Designing a minibinder against MliC

The binder covers a surface of strands and loops on MliC, the membrane-bound inhibitor of c-type lysozyme from Parasphingopyxis. The loops carry many acidic side chains alongside aromatic residues and a methionine, while the strands present serines, a tryptophan and a mix of charged and nonpolar groups. All structures and outcomes here come from computation, and none has been measured.

Target sequence: MRSMAIATTFLALGACSGGSTTDTAEPDTAGPGTDIVAPETHEAIPQAFQGRWDFTEDTCADPGSEMRLDIEADRISYYESSATPETITQTGPGALTVDHRFSGEGEEWTETLAYSLSEDGERLTVTSPDGSMSVRMRCPA

Starting binder, 92 residues: QNRYERAARRILRKYMRKVGGKASAEELQPVVEEVAEFLRENDTESLSPEEGADALEEAFRRHGLPFDREKFLRYVSEKYPVHIFYFILNAQ

Backbone model:
């Protein structure tokens, strides 16, 4: 089924003149009926994501590869930048959203990236906020 | 944008290092901005090396800077299996 956009409209309440009694009637604000899997936050990047990642076996063997990605429990290192994860949210099996504090080439910036593992844990997809993706394989140790 | 400007600076820095170019960061800034816009407007995964070279050559020409198309294309073919624009944009 396609995703549904749910528009929530709050309507004006008819307030009638009446007693000044304040009802404690619950404002059960009906939350949208969504299937909520509560996202877990982590103090460190889960082990399954950790390791060296690159495009191919050949680029894994190249110490100068510009697609190299090293993921540790508390540090994520790209080719010319590194990041400290500030918020690590598990959004599904093998799926994280990470808020990064990056540093590189004399600059600092923040970026939210999504990380997704294949079922066998051997491929990693990194998704940027604009939706663009890169796919890496796990490099041999 | 931040992501596209960072990628553009990295691409230009690698090119300038390869060709021994002398332009300062200030002189390159307008070229950085044009390349960043090109990256934002195009699907870099589907670009050919020639299309990337065309964009760089035009940007350099527009700002009065020399561009060595042959050295750029040779560098890309030796280093990257597809396209330097795609690789750098996704390398953060």
């Amino acid at each position: 089924m396609r995703s549904m956009a749910i528009a929530t409209t709050f309507l004006a309440l008819g307030a009638c003149s009446g007693g000044s009694t304040t009802d404690t009637a619950e404002p059960d604000t009906a939350g949208p009926g969504t299937d909520i899997v509560a996202p877990e936050t982590h103090e460190a990047i889960p082990q399954a994501f950790q390791g060296r990642w690159d495009f191919t076996e050949d680029t894994c063997a190249d110490p100068g590869s510009e697609m190299r990605l090293d993921i540790e429990a508390d540090r994520i290192s790209y080719y010319e930048s590194s990041a400290t994860p500030e918020t690590i949210t598990q959004t599904g099996p093998g799926a994280l959203t990470v808020d990064h504090r990056f540093s590189g080439e004399g600059e600092e910036w923040t970026e939210t990236l999504a990380y997704s593992l294949s079922e066998d844990g051997e491929r990693l997809t990194v998704t940027s906020p604009d939706g663009s993706m890169s796919v890496r394989m796990r490099c041999p140790a | 944008q931040n992501r596209y400007e960072r990628a553009a600076r990295r691409i230009l820095r690698k090119y300038m290092r390869k060709v021994g170019g002398k332009a300062s960061a200030e002189e390159l800034q307008p070229v950085v901005e044009e390349v960043a816009e090109f990256l934002r407007e195009n699907d870099t995964e589907s670009l050919s090396p020639e299309e990337g070279a065309d964009a760089l050559e035009e940007a350099f020409r527009r700002h009065g800077l020399p561009f060595d198309r042959e050295k750029f294309l040779r560098y890309v073919s030796e280093k990257y299996p597809v396209h330097i624009f795609y690789f750098i944009l996704n390398a953060q």

At the start, binder helix 1 forms salt bridges with target E66, E80, E105, E107 and D130. Binder helix 4 and the following loop meet target G64 and E66, and helix 5 rests against target F55, M67 and S134. Each variant mutates the parent sequence, meaning the best binder so far, and is compared with it.

1. What does Y86L/Q92G do in helix 5 and the tail? Result: The predicted effect is positive, and both mutations enter the parent sequence. Binder Y86 grazes target M133 and S134, whereas leucine grazes only M133. Glycine gives up the packing of Q92 against target Y78, F102 and L113, leaving only light contacts. Elsewhere, binder R13 gains packing against target E105, and binder Y75 a hydrogen bond to target E66. Smaller side chains may let the binder settle better, though neither mutation is tested alone.

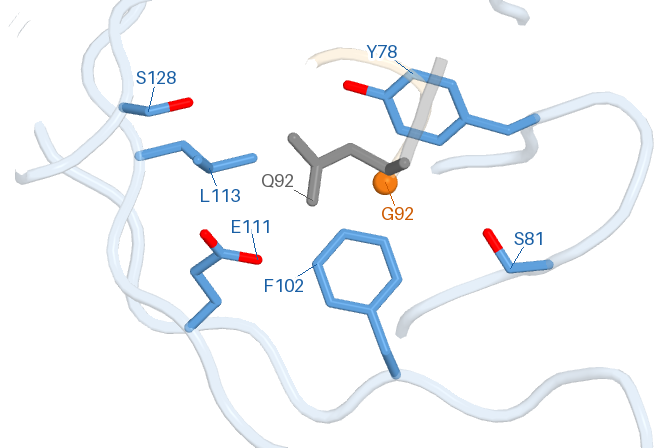
Q92G near target Y78, F102 and L113, with the old side chain gray, the new one orange and target residues blue. Each close-up shows one of several predicted models, with close polar atoms joined by dashes; some don't hold up in repeat predictions, and the text doesn't count them.

2. How does K14E/F87Y, in helices 1 and 5, fare? Result: The predicted effect is strongly negative. In the parent, K14 forms salt bridges with target E66 and E80, and F87 lies against target F55 and M67. The variant cannot be placed reliably. Putting a carboxylate between acidic residues is a plausible cause.

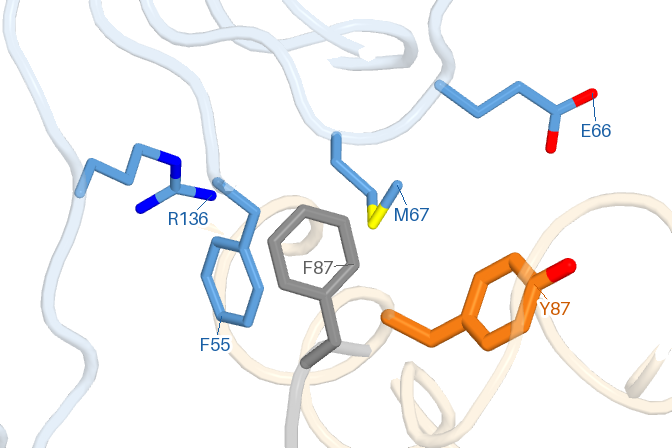
F87Y, overlaid on the parent pose, beside target F55, M67 and R136.

3. What follows from E45K/K79P, in a loop and helix 4? Result: This pair has a negative predicted effect. Binder E45 has no lasting target contact, but K79 packs against target E66 and pairs with its charge. The variant's position is uncertain, perhaps because proline removes that charge and can distort a helix.

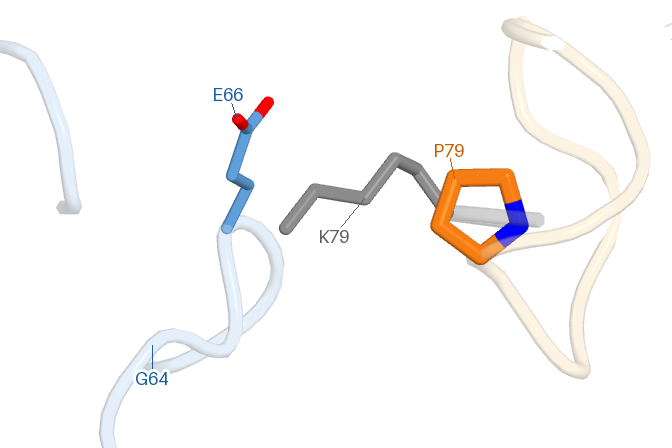
K79P, overlaid on the parent pose, near target G64 and E66.

4. What happens with N90F in helix 5? Result: The effect is predicted to be strongly negative. Binder N90 hydrogen-bonds to target S128, which a phenylalanine side chain cannot do, and no dependable binding mode emerges. In this parent, the ring may not fit well enough to repay the lost bond.

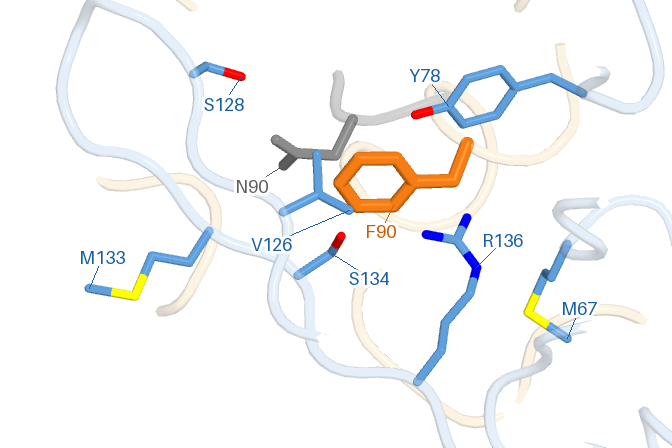
N90F, overlaid on the parent pose, among target V126, S128, M133 and S134.

5. How does helix 4 respond to Y75F/K79L? Result: A large negative effect is predicted. Both original residues engage target E66, Y75 by a hydrogen bond and K79 by packing and a salt bridge. The variant has no clear placement, possibly because the nonpolar replacements offer that carboxylate neither a hydroxyl nor a positive charge.

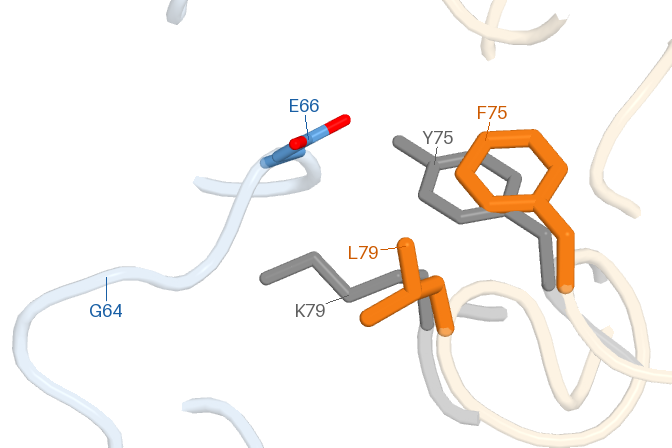
Y75F/K79L, overlaid on the parent pose, beside target G64 and E66.

6. What comes of R6V/N90I, in helices 1 and 5? Result: The predicted effect is strongly negative. Binder R6 lies against target W109 and forms a salt bridge with E111, while binder N90 hydrogen-bonds to target S128. Valine and isoleucine cannot supply these polar interactions, and either loss could explain why the modelled complex is unreliable.

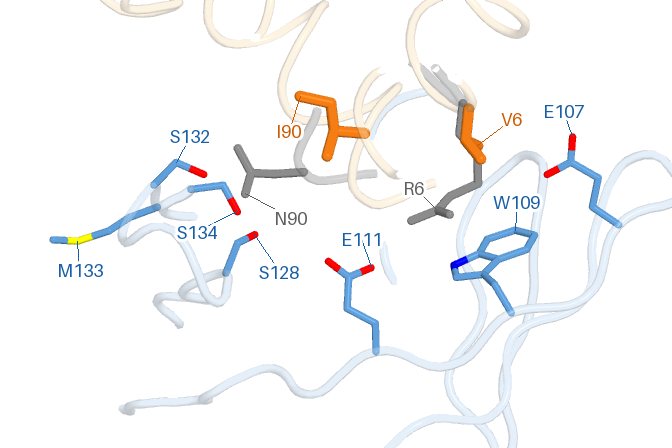
R6V/N90I, overlaid on the parent pose, near target W109, E111 and S128.

7. What does I84P do in helix 5? Result: Its predicted effect is positive, and it joins the parent sequence. Neither isoleucine nor proline makes steady contact with the target, although the backbone of binder A91 gains a hydrogen bond to target S81. Direct contacts at position 84 do not explain the gain. Proline may steady the beginning of the helix.

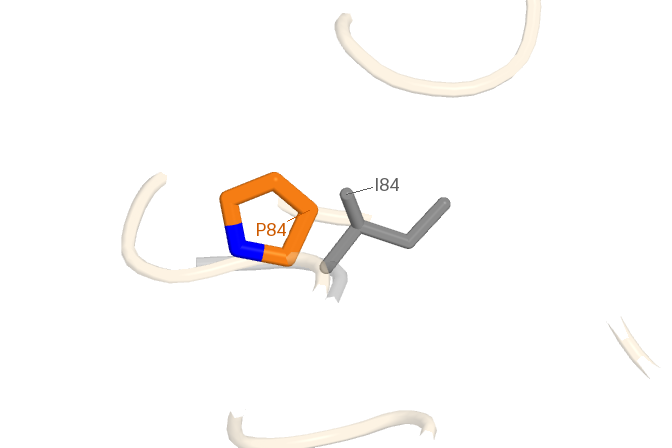
I84P, with the earlier binder overlaid on the new pose and no target residue close enough to draw.

8. How does R10Y/Y75K, in helices 1 and 4, compare? Result: The predicted effect is negative by a wide margin. In the parent, R10 only brushes target E80 and W109, while Y75 hydrogen-bonds to target E66. The variant finds no convincing position. Tyrosine may fit poorly at position 10, or lysine may fail to reproduce the geometry of Y75.

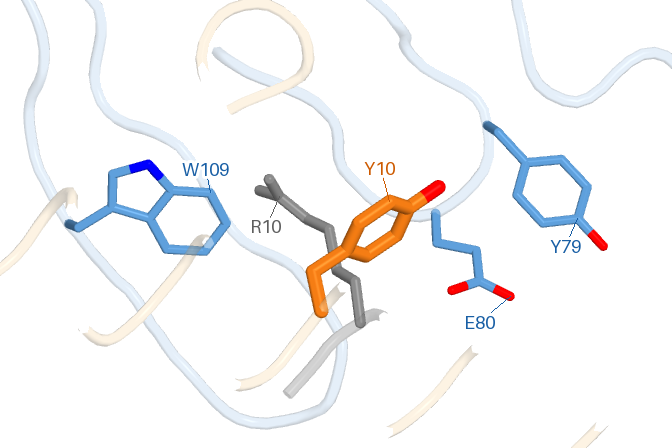
R10Y beside target Y79, E80 and W109.

9. What happens when helix 1 carries Y4R/R10K? Result: A strongly negative effect is predicted. The mutations replace the tyrosine that hydrogen-bonds to target D130 and the arginine near target E80 and W109, leaving the docking uncertain. Since the binder becomes more positive, side-chain shape and hydrogen-bond geometry appear to matter as well as charge.

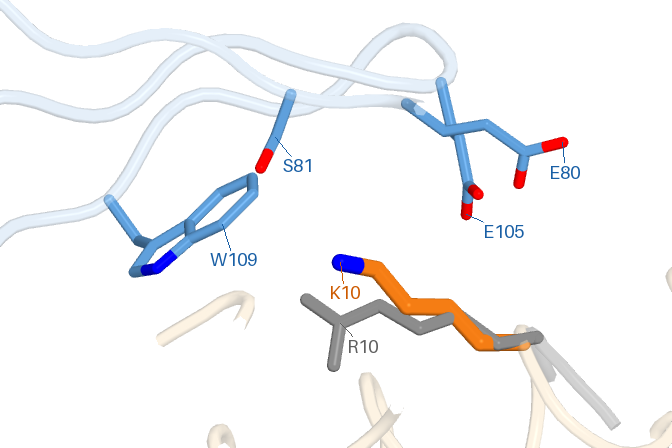
R10K near target E80, E105 and W109.

10. What follows from K79E/Y80V, in helix 4 and the next loop? Result: Here the predicted effect is strongly negative. Binder K79 rests against target E66, and binder Y80 hydrogen-bonds to that glutamate while packing against it and target M67. No trustworthy arrangement is found for the variant. The new glutamate may repel the acidic loop, and valine lacks tyrosine's reach and hydroxyl.

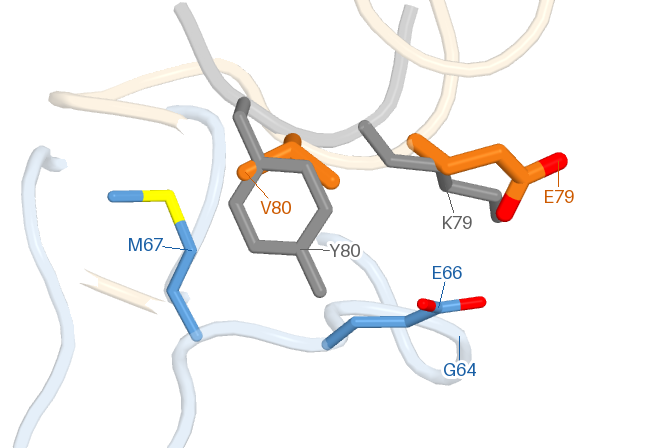
K79E/Y80V, overlaid on the parent pose, beside target G64, E66 and M67.

11. How does K14R/F87Y, in helices 1 and 5, fare? Result: The predicted effect is positive, and both mutations are carried forward. Binder R14 keeps the salt bridges to target E66 and E80 and adds packing against target Y79. Binder Y87 retains contact with target F55, M67, S134 and R136 and adds a hydrogen bond to the V135 backbone. Salt bridges also appear from binder R17 to target E80 and from binder K79 to target D62. Each replacement preserves the old chemistry while extending its reach, so either may contribute.

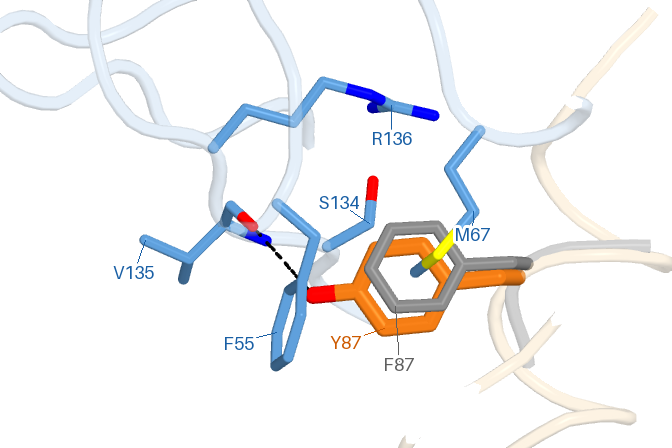
F87Y among target F55, M67, S134, V135 and R136.

12. What does Y87N/G92Q do in helix 5 and the tail? Result: This variant has a strongly negative predicted effect. Binder N87 still meets target F55 and M67 but loses the contacts with S134, V135 and R136, and binder L86 no longer packs against target M133. Binder Q92 gains packing against target Y78 and F102 and a backbone hydrogen bond to S81. The bulkier tail may shift helix 5, but the two mutations' effects cannot be separated.

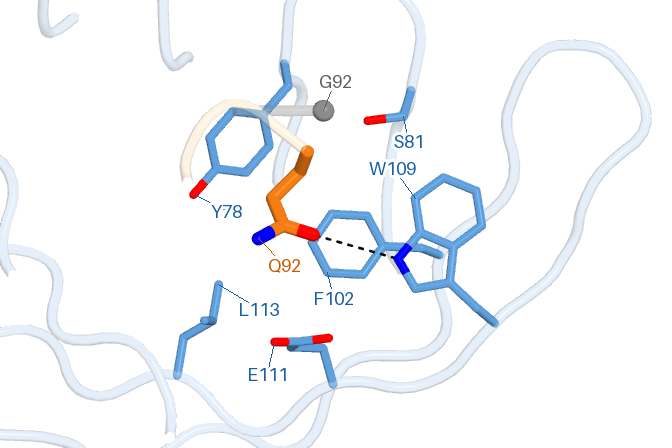
G92Q near target Y78, S81 and F102.

13. What comes of L86Y/G92Q, in the same region? Result: The predicted effect is strongly negative. Binder Y86 packs against target M133, as leucine does, and adds a hydrogen bond to its backbone, while Q92 again engages target Y78, S81 and F102. However, binder Y87 loses its contacts with target V135 and R136, and binder R3 its salt bridge to target E111. This reversal of variant 1 suggests that the larger residues gain local contacts at the expense of overall fit.

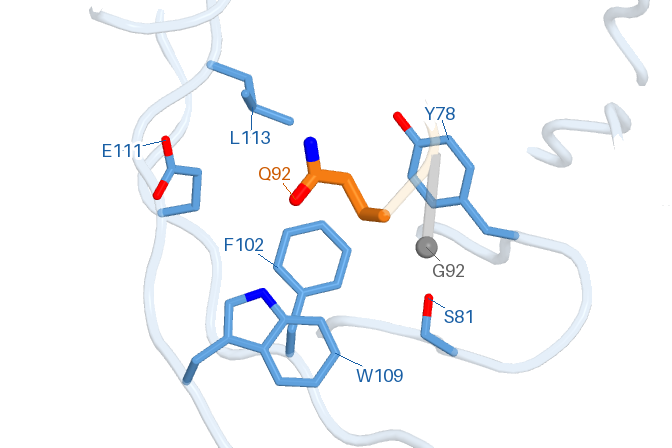
G92Q with target Y78, S81, F102 and E111.

14. How does helix 1 respond to R3S/R9H? Result: A large negative effect is predicted. Binder R3 forms salt bridges with target E111 and D130 and a hydrogen bond to S128, while binder R9 pairs with target E107. Serine and histidine are shorter and largely uncharged, which probably explains the lack of a well-defined complex.

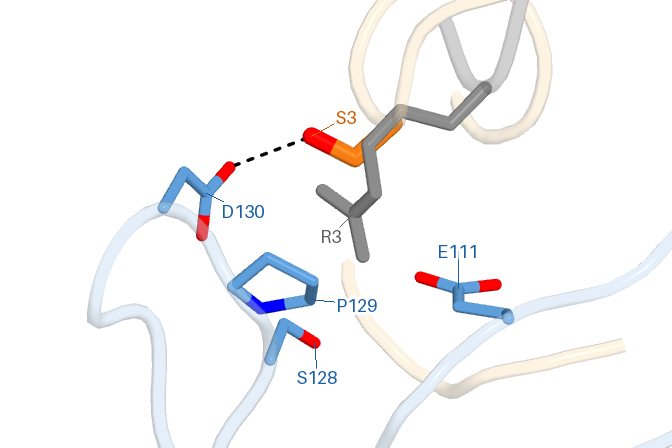
R3S beside target E111, S128 and D130.

15. What happens with R6Y/R14D, also in helix 1? Result: The effect is predicted to be strongly negative. In the parent, R6 lies against target E107 and W109 and pairs with E111, while R14 bridges target E66 and E80 and touches Y79. The variant cannot be positioned with confidence. Tyrosine removes a positive charge and aspartate reverses another, both likely to be costly on this acidic surface.

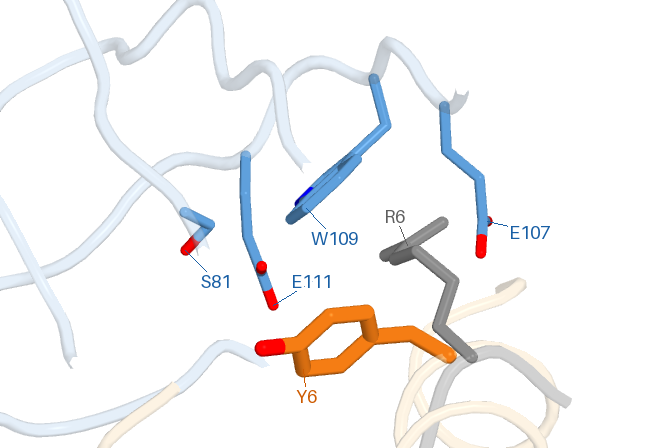
R6Y, overlaid on the parent pose, near target E107, W109 and E111.

16. How does R13E/Y87F, in helices 1 and 5, compare? Result: The predicted effect is negative, and large. Glutamate replaces an arginine paired with target E105, and phenylalanine lacks the hydroxyl needed to bond to the target V135 backbone. No reliable placement emerges. Because earlier parents dock with F87, charge repulsion at position 13 is the likelier cause.

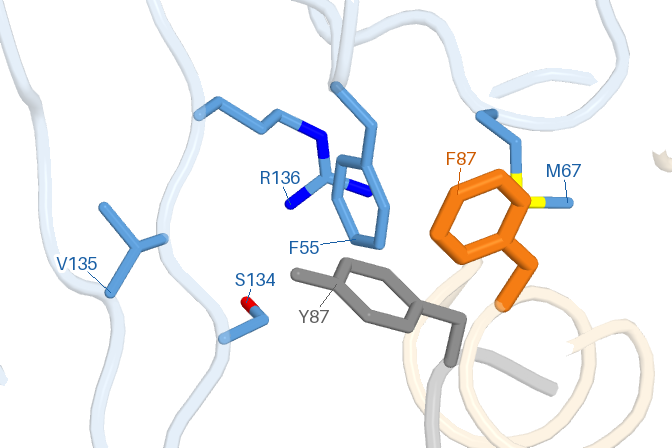
Y87F among target F55, M67, V135 and R136.

17. What does Y87N/N90F do in helix 5? Result: A positive effect is predicted, and the pair enters the parent sequence. Binder N87 keeps the packing against target F55 and M67, gives up V135 and R136, and hydrogen-bonds to S134. Position 90 trades hydrogen bonds to target S128 and S132 for packing across V126, S128, S132, M133 and S134, plus a backbone hydrogen bond to R136. Binder G92 gains backbone bonds with target E80 and S81, while binder L86 loses its packing against target M133. Both mutations also occur in unfavorable variants, 4 and 12. The smaller residue at 87 may make room for the ring at 90, although I84P and K14R also distinguish this design from variant 4.

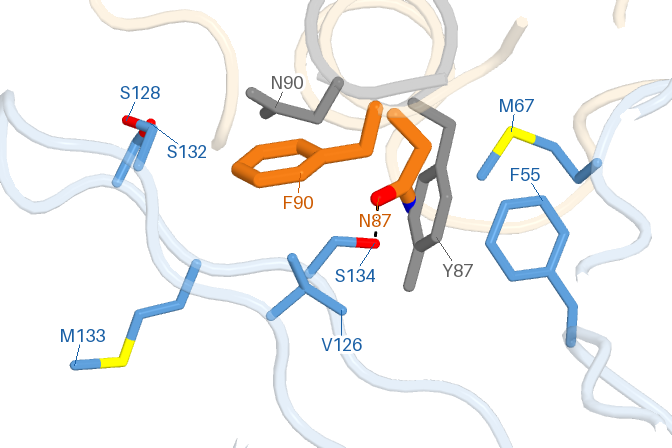
Y87N/N90F against target F55, M67, V126, S128 and S134.

18. What follows from R13V/R14M in helix 1? Result: The predicted effect is strongly negative. Both binder arginines form salt bridges with target E80 and E105, and R14 also reaches target E66 and Y79. The variant's binding mode is uncertain, presumably because nonpolar side chains cannot balance this cluster of carboxylates.

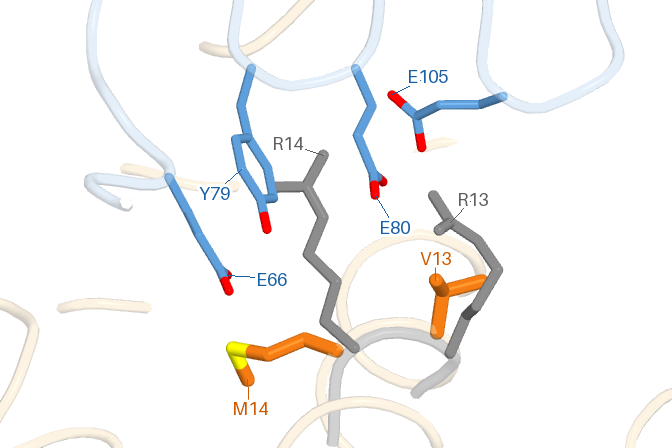
R13V/R14M, overlaid on the parent pose, near target E66, Y79, E80 and E105.

19. How does P81Y/N87M, in a loop and helix 5, fare? Result: This pair has a strongly negative predicted effect. Binder P81 sits against target F55 and T59, whereas tyrosine only skims T56. Binder M87 keeps the packing against target F55 and M67 but loses the hydrogen bond to S134, and binder F90 slips off target V126. Losing proline's rigidity or enlarging position 87 could unseat helix 5.

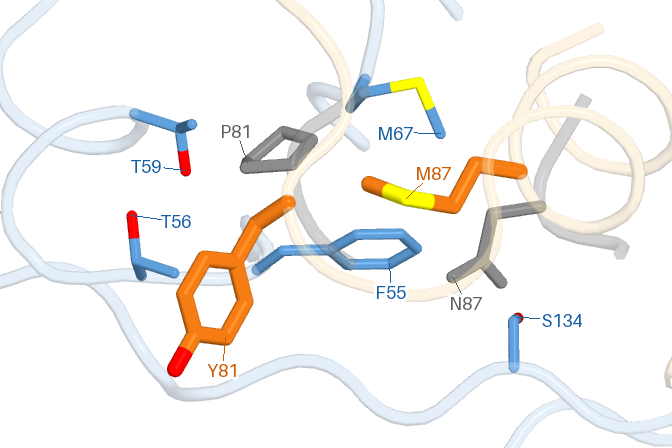
P81Y/N87M beside target F55, T56, T59, M67 and S134.

The best design overall is variant 17, which carries K14R/I84P/Y86L/F87N/N90F/Q92G relative to the start. Together these mutations have a strongly positive predicted effect, and the interface is modelled with confidence.

Final sequence: QNRYERAARRILRRYMRKVGGKASAEELQPVVEEVAEFLRENDTESLSPEEGADALEEAFRRHGLPFDREKFLRYVSEKYPVHPFLNILFAG

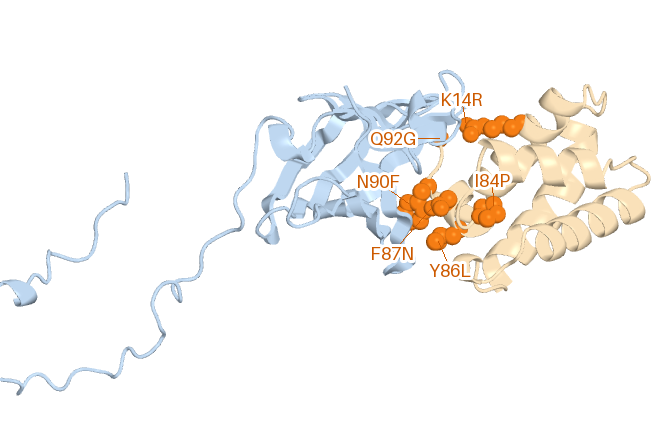
The whole final complex, with the target pale blue, the binder pale orange and side chains that differ from the start as orange spheres.

What does this target want from a binder? The predictions favor an arginine-rich face on helix 1. Binder R3, R9, R10, R13, R14 and R17 pair with the acidic patch formed by target E66, E80, E105, E107, E111 and D130, while binder R6 lies against target W109 and binder Y4 bonds to target D130. Around the target loop from D62 to M67, they favor hydrogen-bonding tyrosines at binder positions 75 and 80 and lysine at 79.

Toward the C terminus, the favored combination is proline at 81 and 84, leucine at 86, a compact asparagine at 87 together with phenylalanine at 90 across the target strands, and glycine at 92 for backbone pairing. Most of these preferences come from paired mutations and may depend on their neighbors. The predictions argue against acidic residues at binder positions 13, 14 and 79, stripping charge from helix 1, removing the polar partners of target E66, restoring glutamine at 92, and making position 90 hydrophobic while 87 remains phenylalanine.